Computed redesign of a minibinder against an XRE family transcriptional regulator

The target is an XRE family transcriptional regulator from Actinomycetes, and the sequence shown may be one domain of it. Members of this family typically bind DNA through a helix-turn-helix fold.

Target sequence: MSDTETLARLARNIRAQRTRRQWTLDALAARAGLSKGVVVAVEQGRGNPNLATLIRISDALGVSLTALLEGGEEPAVRVTDRTSLLWEGPSGGTGRLLDGTDSPTPVELWHWRLEPGERHDSEPHAAGTRELLHVYTGELTLTVGGQEVVVPSGASARMTADEPHAYANAGRVAAEFVGVVVPPSS

The site on the target combines greasy and charged surface. Its helices offer Leu7, Leu10, Leu51, Ala52, Ile55, Leu65 and Leu69, with the acids Asp3 and Glu70 close by. Strands and loops add Leu97, Ser103, Pro104, Pro106, Glu108 and the basic Arg82.

The binder is a 69-residue minibinder, and its starting sequence is the first baseline.

Starting design: MFVRIFRRRGKVPLKKVKYKEYSDKNGFKIFIDPDNNIIYLKKDDYVYVFQSDNALELLKSYYEFLKEQ

Folding the sequences together gives this model.
Amino acid sequence: MSDTETLARLARNIRAQRTRRQWTLDALAARAGLSKGVVVAVEQGRGNPNLATLIRISDALGVSLTALLEGGEEPAVRVTDRTSLLWEGPSGGTGRLLDGTDSPTPVELWHWRLEPGERHDSEPHAAGTRELLHVYTGELTLTVGGQEVVVPSGASARMTADEPHAYANAGRVAAEFVGVVVPPSS
Amino acid sequence: MFVRIFRRRGKVPLKKVKYKEYSDKNGFKIFIDPDNNIIYLKKDDYVYVFQSDNALELLKSYYEFLKEQ
């Protein structure tokens, strides 16, 4: 498959998605934050669009970039049984990215296990990011800015995540919890 | 116009990533650094890295790789 064939494929699929929604080229450009000329060129199979341009178009259309490359309709339900282990604690704790929405600003689902004495320090996320947490086992100590709060088993917490924050287990049993990272409203 | 493709153990440099996809039935999570034309496909302990000066060549190689999995 050549570059020309790849661009032609994207062009056809972008046009199909736009016309299904009964959007004008101006409407797509406005939603994507792009000039009309850029969108027109891409839909005509012309130019050399960068990844950021294609991502903006896919995000405006509400489809993943990979789905835009494939064409057709995305399934309503997608099941995954594989996770990404993105943090390991010194005593065997884990932070796993389970799933998320396909977006420049995804909602993310995480599973955490902290062994006694373990701590995960997180850098601030983008402004306006929040987290929702639910603790299944043990106790979770949350630190956000200078505030420290204990969340017991069976309890939930909602926190700002655009400040330095940490998860810690100061208890004597493993702490198991899930978290949802929620991006700012656009 | 070249697409550099390699596999390594290690982490995705998440601070530079500005797009993620969680839509992979083959167990990959997809992370994209659009400013540097890099796509990371993470599965288990390793990462496939796709890099090119040309976005269309990059996407072609990425799509063909996914289809063959």
């Amino acid at each position: 498959m050549s570059d020309t064939e790849t661009l032609a494929r994207l062009a056809r699929n972008i046009r199909a998605q736009r016309t299904r929604r009964q959007w004008t080229l101006d409407a797509l450009a406005a939603r994507a934050g792009l000039s009309k000329g850029v969108v027109v060129a891409v839909e005509q199979g012309r130019g050399n669009p960068n990844l950021a341009t294609l991502i903006r178009i896919s995000d405006a259309l509400g489809v993943s970039l990979t789905a835009l490359l494939e064409g057709g309709e995305e399934p309503a339900v997608r099941v995954t049984d594989r996770t990404s282990l993105l943090w390991e604690g010194p005593s065997g704790g884990t932070g796993r990215l389970l799933d998320g929405t396909d977006s420049p600003t995804p909602v993310e689902l995480w599973h955490w296990r902290l062994e006694p004495g373990e701590r995960h320090d997180s850098e601030p996320h983008a402004a306006g990011t929040r987290e929702l947490l639910h603790v299944y086992t043990g106790e979770l100590t949350l630190t956000v800015g200078g505030q420290e709060v204990v969340v017991p088993s069976g309890a939930s917490a909602r926190m700002t995540a655009d400040e330095p924050h940490a998860y810690a287990n100061a208890g004597r049993v493993a702490a198991e919890f899930v978290g949802v990272v929620v991006p700012p409203s656009s | 116009m070249f697409v550099r493709i390699f596999r390594r153990r290690g982490k995705v440099p998440l601070k530079k990533v500005k797009y993620k996809e969680y839509s992979d039935k083959n167990g990959f999570k997809i992370f994209i650094d659009p400013d540097n034309n890099i796509i990371y496909l993470k599965k288990d302990d390793y990462v496939y890295v796709f890099q090119s000066d040309n976005a269309l060549e990059l996407l072609k190689s990425y799509y063909e790789f996914l289809k063959e999995q």

Binder strand 2 (Tyr19 to Glu21) and the loop residue Tyr22 lie along target residues 64 to 66 and 97 to 108. The binder's helix, from Ala55 onward, faces target Met1, Asp3, Leu7, Leu51 and Leu69. Every structure and every outcome here comes from a structure prediction model; nothing has been measured in a lab.

Trial 1. Gly27 sits in a binder loop and only grazes the target's Arg82. What happens when G27Y puts a large aromatic side chain there?
Prediction: the mutation is tolerated, with computed binding about level, so the baseline keeps Gly27. Tyr27 hydrogen-bonds to target Arg82 and rests against it and Ser84. The contacts do not explain why these additions bring no computed gain.

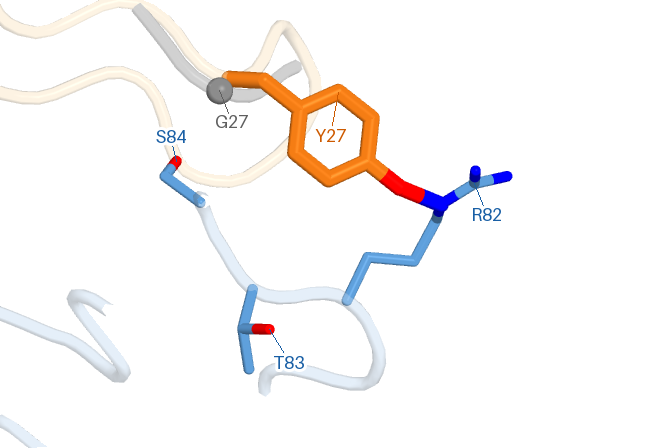
G27Y, with the old binder laid onto the new pose: old side chain gray, new one orange, and target residues Arg82, Thr83 and Ser84 blue. Dashes in these pictures mark polar contacts in a single prediction; some don't hold up in repeat predictions, and the text doesn't count them.

Trial 2. Leu59, in the binder's helix, nestles against target Leu51 and Leu69. Can proline stand in for it, as L59P?
Prediction: the mutation is severely damaging, and the baseline stays. The model finds no placement it trusts, so there are no new contacts to read. Proline lacks the backbone hydrogen that helices normally use for bonding, so a disturbed helix is a likely cause.

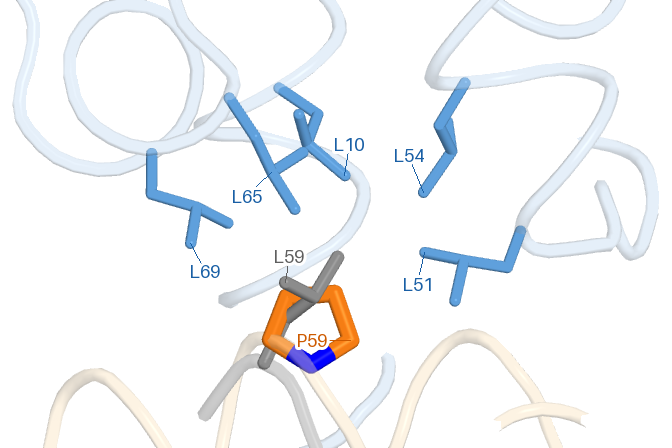
L59P in close-up, with target residues Leu10, Leu51, Leu54, Leu65 and Leu69.

Trial 3. Pro34, in a binder loop, touches target Leu51, Ala52 and Ile55. Does the longer, still greasy side chain of P34M serve as well?
Prediction: P34M is inferior by the score, by a plain margin, and Pro34 remains in the baseline. Met34 still meets Ala52 and Ile55 but not Leu51. The binder shifts: Tyr19 leaves Pro104, Lys20 leaves Pro106, and the Glu21 side chain loses its hydrogen bond to the backbone of Thr66. Since both side chains are nonpolar, size and shape probably matter more here than polarity.

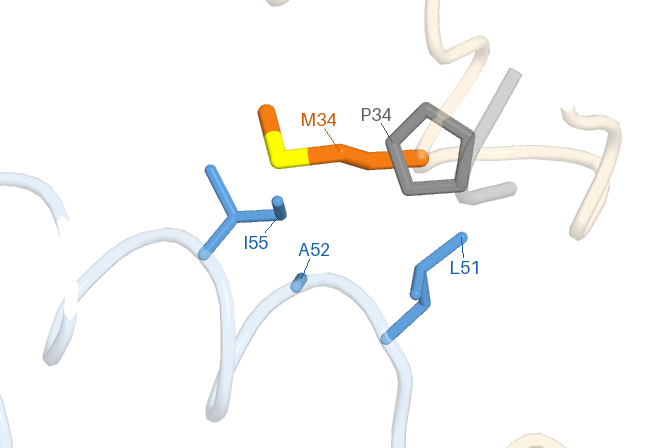
P34M in close-up, with target residues Leu51, Ala52 and Ile55.

Trial 4. Three mutations arrive together: K43R, L59R and L66F. Lys43, in strand 4, sits near target Arg82, which carries the same charge; Leu59 meets Leu51 and Leu69; Leu66 just brushes Thr66. How does the trio fare?
Prediction: it strongly destabilizes the complex, and the baseline is unchanged. No trustworthy placement emerges for any of the three. Arg59 would put a charge where a greasy side chain meets leucines, which may contribute, but the trio cannot show which mutation is responsible.

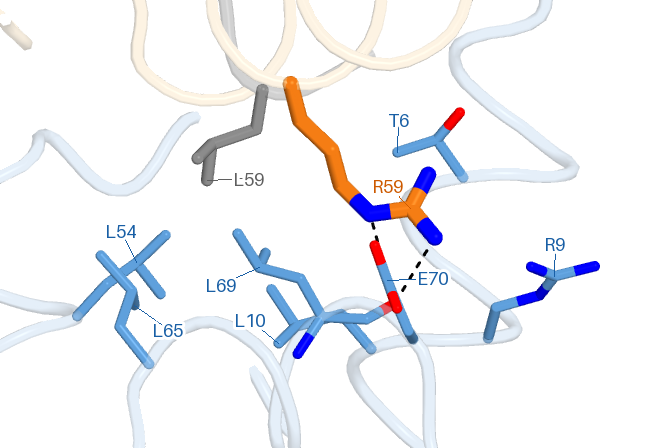
L59R in close-up, with target residues Thr6, Arg9, Leu10, Leu54, Leu65, Leu69 and Glu70.

Trial 5. Tyr62, on the binder's helix, hydrogen-bonds to target Thr66. Would the long, positively charged side chain of Y62R do instead?
Prediction: computed binding goes down by a large step, and Tyr62 stays in the baseline. The model cannot place the variant reliably, so its contacts are unknown. A likely reason is that this spot accepts a neutral side chain better than a long charged one.

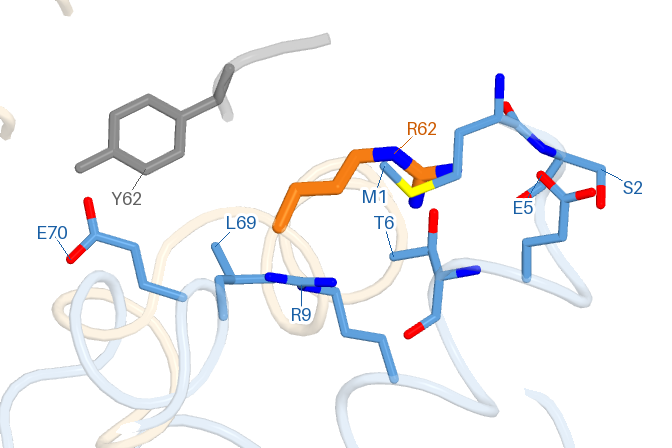
Y62R, laid onto the earlier design's pose, with target residues Met1, Ser2, Glu5, Thr6, Arg9, Leu69 and Glu70.

Trial 6. Leu58 is also on the helix, yet it has only a marginal contact with target Leu51. Does L58N, a swap from greasy to polar, matter at such a position?
Prediction: yes, the mutation is expected to reduce affinity greatly, and the baseline holds. Again no dependable pose results. With so little target contact to lose, the cost may arise inside the binder, where a leucine can help hold the fold together; the contacts alone cannot confirm this.

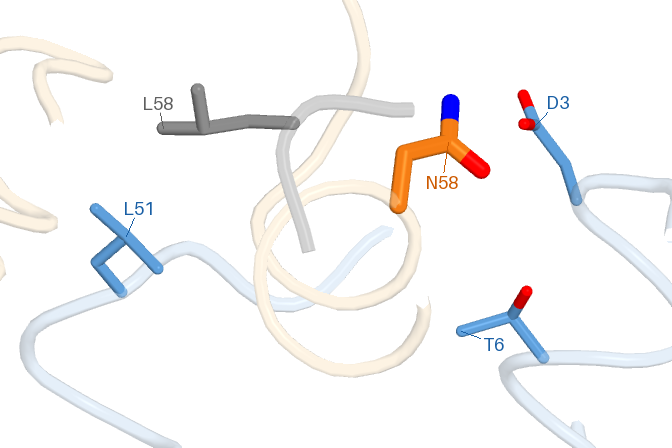
L58N, laid onto the earlier design's pose, with target residues Asp3, Thr6 and Leu51.

Trial 7. Lys20, in strand 2, pairs backbone to backbone with target Ser103, touches Pro106 and forms a salt bridge with Glu108. What does K20P do?
Prediction: the mutation destabilizes the complex, a plain loss, and Lys20 stays in the baseline. Pro20 has no lasting contact with the target. The pose moves, Tyr19 leaves Pro104 and Tyr22 leaves Pro106, while Tyr63 gains a hydrogen bond to Glu70. Proline has no positive charge to offer Glu108 and is poorly suited to backbone pairing, which probably accounts for the loss.

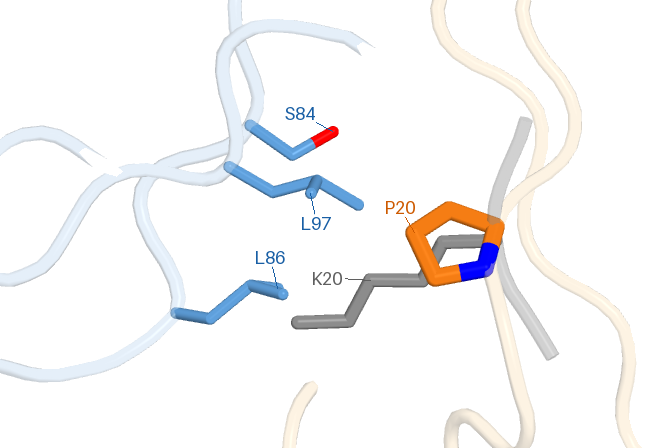
K20P, with the old binder laid onto the new pose, and target residues Ser84, Leu86 and Leu97.

Trial 8. Lys42, in strand 4, leans on target Leu86. Does K42R, which keeps the positive charge on a bulkier side chain, change anything?
Prediction: there is little difference by the score, and the baseline keeps Lys42. Arg42 holds no stable contact with the target, though Tyr19 now reaches Asp59. The contact with Leu86 is probably worth little.

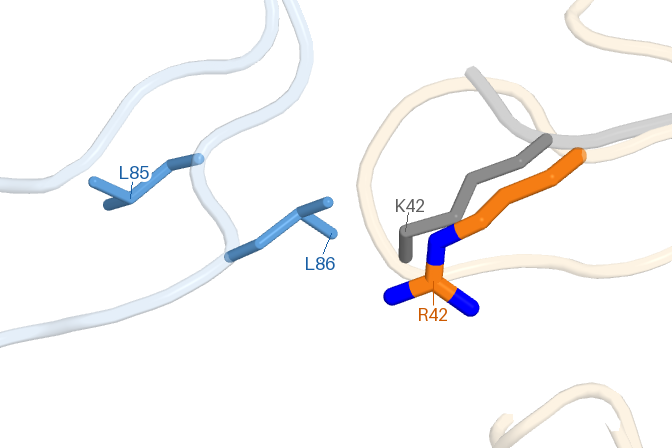
K42R in close-up, with target residues Leu85 and Leu86.

Trial 9. Glu21, in strand 2, lies against target Ser64, Leu65 and Thr66. Its side chain hydrogen-bonds to Thr66 and to the backbone of Leu65 and Thr66. What if E21R reverses its charge?
Prediction: the mutation is tolerated, computed binding is nearly flat, and Glu21 stays in the baseline. Arg21 gives up all those contacts and settles against Ser103. Elsewhere, Leu59 trades Leu51 for Leu10, Lys20 leaves Pro106 and Pro34 leaves Ile55. The contacts do not explain why so many losses cost so little.

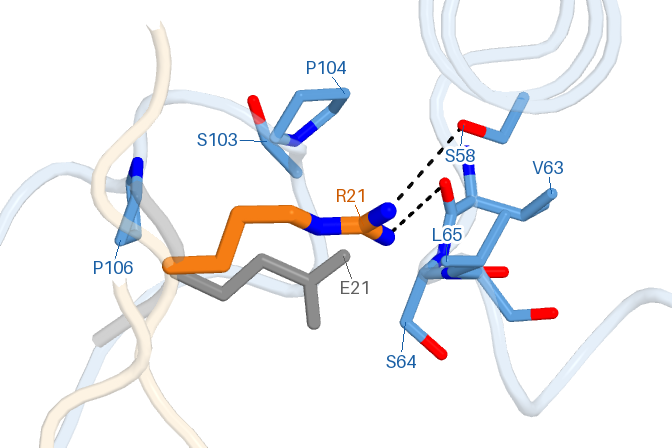
E21R, with the old binder laid onto the new pose, and target residues Ser58, Val63, Ser64, Leu65, Ser103, Pro104 and Pro106.

Trial 10. K15S, Y22R and K60S are made together. Lys15 forms a salt bridge with target Glu123. Tyr22 touches Leu97, Asp99, Gly100, Pro106 and Glu108, hydrogen-bonds to Glu108, and bonds to Asp102 through its backbone. Lys60 touches Met1 and hydrogen-bonds to its backbone. Can all three change at once?
Prediction: the set is tolerated, scoring about even with the baseline, which does not change. Ser15 and Arg22 find no stable partner, while Ser60 keeps the bond to the Met1 backbone. The pose shifts, and Tyr19, Lys20 and Glu57 lose contacts with Pro104, Pro106 and Asp3. Gains and losses may cancel, but the contacts do not show how.

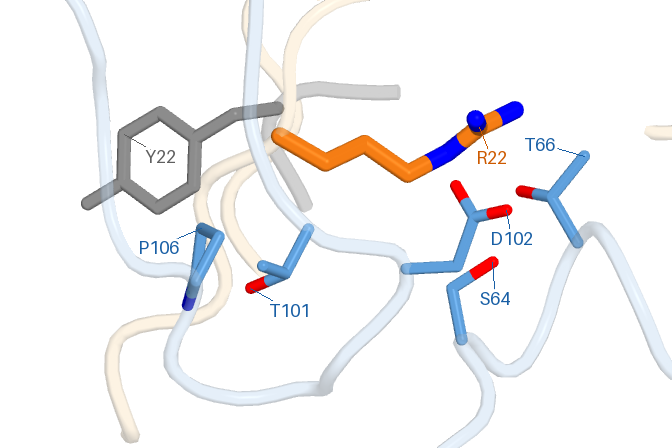
Y22R, with the old binder laid onto the new pose, and target residues Ser64, Thr66, Thr101, Asp102 and Pro106.

Trial 11. Asn54 sits in the loop just before the binder's helix, within slight reach of target Asp3 and Asn48. Does N54P suit this entry point?
Prediction: the mutation is highly damaging, and Asn54 stays in the baseline. The model offers no reliable pose. Because Asn54 contributes so little contact, the likelier problem is proline's rigid backbone, which may upset the turn into the helix.

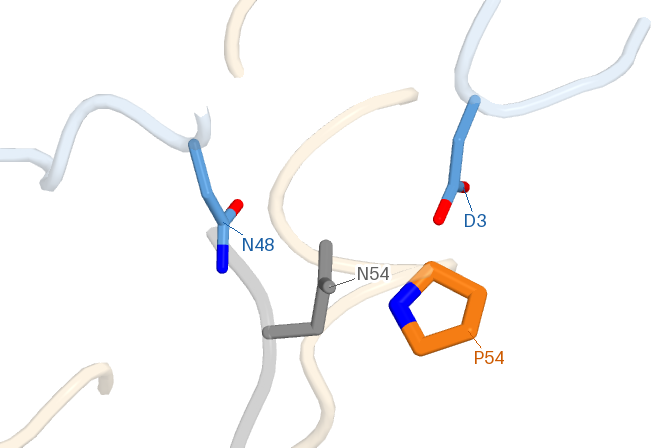
N54P, laid onto the earlier design's pose, with target residues Asp3 and Asn48.

Trial 12. Ser23, in a binder loop, hydrogen-bonds to target Arg78. What follows when S23R sets a second arginine opposite the first?
Prediction: computed binding stays about where it was, and the baseline keeps Ser23. Arg23 makes no stable contact, and Lys20 drops its contact with Pro106. Two positive charges repel, which probably keeps Arg23 away from Arg78; the lost hydrogen bond appears to matter little.

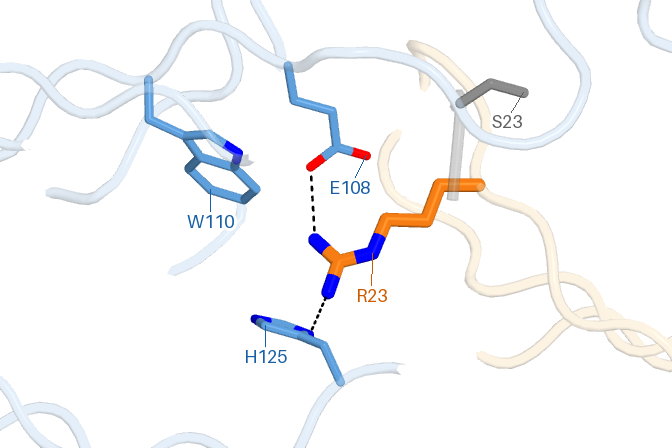
S23R, with the old binder laid onto the new pose, and target residues Glu108, Trp110 and His125.

Trial 13. Lys60, on the helix, touches target Met1 and hydrogen-bonds to its backbone. Does K60R, equal in charge but larger, alter this corner?
Prediction: the mutation stabilizes the complex, a plain gain, and Arg60 enters the baseline. Arg60 keeps both Met1 contacts, adds Ser2 and forms a salt bridge with Asp3. Nearby, the Glu64 side chain now hydrogen-bonds to the Met1 backbone. The attraction between Arg60 and the negative Asp3 is the likely source of the gain.

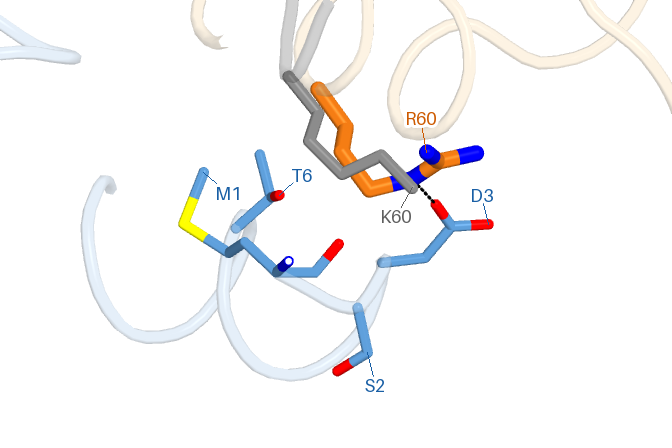
K60R in close-up, with target residues Met1, Ser2, Asp3 and Thr6.

Trial 14. From the new baseline, E21L, N54Y and R60Q are combined. Glu21 now touches target Ser64 and Asp102 and still hydrogen-bonds to Thr66 and to the backbone of Leu65 and Thr66. Asn54 grazes Asp3 and Asn48; Arg60 holds Met1, Ser2 and Asp3. Can neutral side chains take over at 21 and 60?
Prediction: the trio is far inferior by the score, and the baseline stays. Leu21 lies against Leu65 and Pro104, Tyr54 finds nothing stable, and Gln60 touches Met1 and hydrogen-bonds to Thr6. Tyr19 loses its contacts with Leu65 and Ser103. Uncharged Gln60 cannot form the salt bridge with Asp3, a plausible part of the drop, but the three effects are not separated.

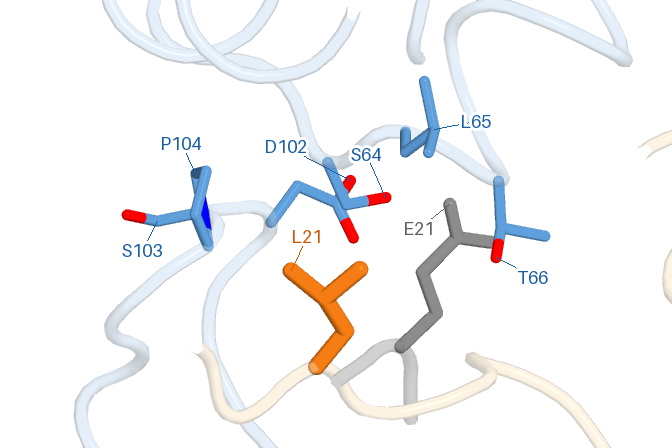
E21L in close-up, with target residues Ser64, Leu65, Thr66, Asp102, Ser103 and Pro104.

Trial 15. In the current baseline Leu59 touches target Leu51, Leu65 and Leu69. Can L59K, a long side chain ending in a positive charge, replace it?
Prediction: the mutation is expected to reduce affinity sharply, so Leu59 remains. No credible pose is found. A charge placed among three leucines is probably poorly matched, and here the mutation stands alone, so the loss belongs to position 59.

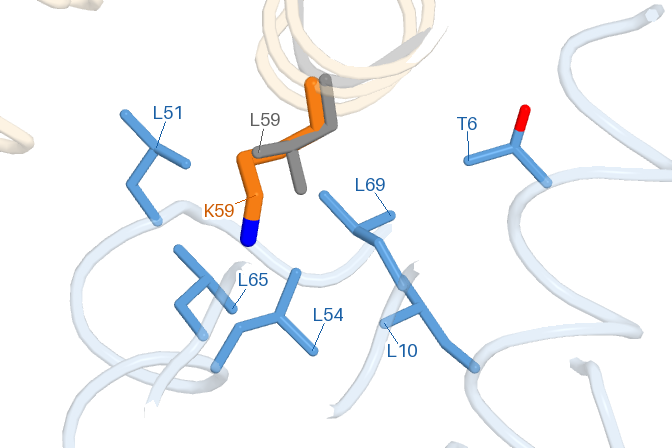
L59K, laid onto the earlier design's pose, with target residues Thr6, Leu10, Leu51, Leu54, Leu65 and Leu69.

Trial 16. E21Q, Y22H and L58D come as a set. Glu21 has the contacts given in trial 14. Tyr22 touches target Leu97, Gly100, Pro106 and Glu108, with hydrogen bonds to Glu108 and, through its backbone, to Asp102. Leu58 rests on Leu51. Does the set hold?
Prediction: computed binding falls steeply, and the baseline is kept. None of the three new residues can be placed with confidence. Asp58 is a reasonable suspect, since a polar residue at 58 also fares badly alone in trial 6, but the set does not prove it.

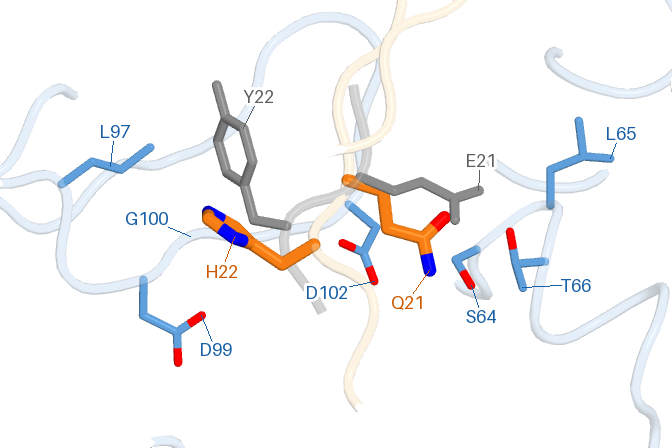
Y22H and E21Q, laid onto the earlier design's pose, with target residues Ser64, Leu65, Thr66, Leu97, Asp99, Gly100 and Asp102.

Trial 17. L56I, E57S and Y62S change three helix positions. Leu56 touches target Asp3, Leu7 and Pro49. Glu57 lies against Asp3, negative beside negative. Tyr62 hydrogen-bonds to Thr66 and touches Leu69. What does the combination do?
Prediction: it is advantageous, a plain gain, and all three mutations join the baseline. Ile56 meets Asp3, Thr6 and Leu7, Ser57 hydrogen-bonds to Asp3, and Ser62 has no stable contact. The backbone of the binder's own Met1 also bonds to Asp3, although Arg60 loses its bond to the target's Met1 backbone. Removing the repulsion between Glu57 and Asp3 probably helps, but no single mutation can be credited.

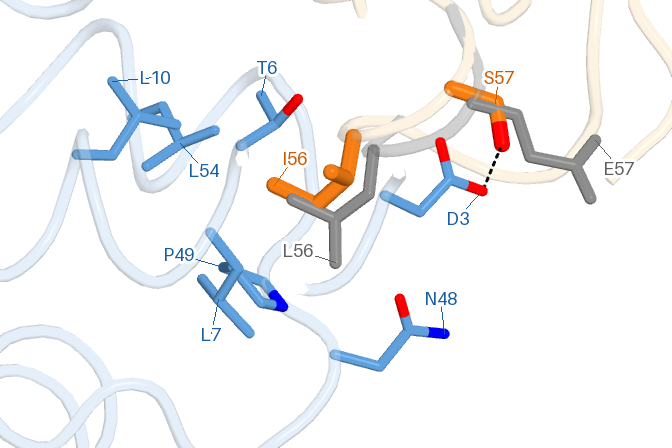
L56I and E57S in close-up, with target residues Asp3, Thr6, Leu7, Leu10, Asn48, Pro49 and Leu54.

The last baseline is the overall best design. It carries L56I, E57S, K60R and Y62S, and its predicted advantage over the starting design is large.

Overall best design: MFVRIFRRRGKVPLKKVKYKEYSDKNGFKIFIDPDNNIIYLKKDDYVYVFQSDNAISLLRSSYEFLKEQ

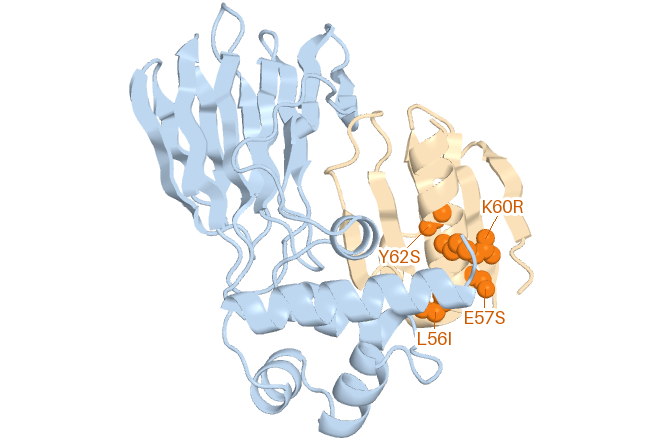
The whole final complex, target pale blue and binder pale orange, with the side chains that differ from the start as orange spheres.

What does this target want from a binder? The predictions favor a greasy helix face. Leu59 should stay nonpolar: lysine and proline each fail there alone, and arginine fails within a trio. Leu58 also seems to need a greasy side chain, since asparagine fails alone and aspartate fails in a set.

Around target Asp3, the predictions favor positive or neutral polar side chains. Arginine at 60 gives a gain by itself, though serine there is tolerated in a set, so the position helps without being indispensable. Serine at 57, with isoleucine at 56, belongs to a winning trio whose shares are unknown. At 62, arginine is damaging, while serine is acceptable in that same trio.

On the other side of the interface, Lys20 and Pro34 are best left alone, judging by the one replacement tried at each. Positions 23, 27 and 42 look forgiving. Position 21 accepts arginine, but leucine and glutamine appear there only in failing sets; position 22 likewise gives mixed evidence, always in combination. Tyr19 and Tyr63 make many contacts in the best design but are never mutated, so their importance is untested.

What to avoid, then, is proline at 20, 54 or 59, a charge at 59, and loss of the greasy side chain at 58. These are computed preferences, and whether any of these designs binds remains unknown.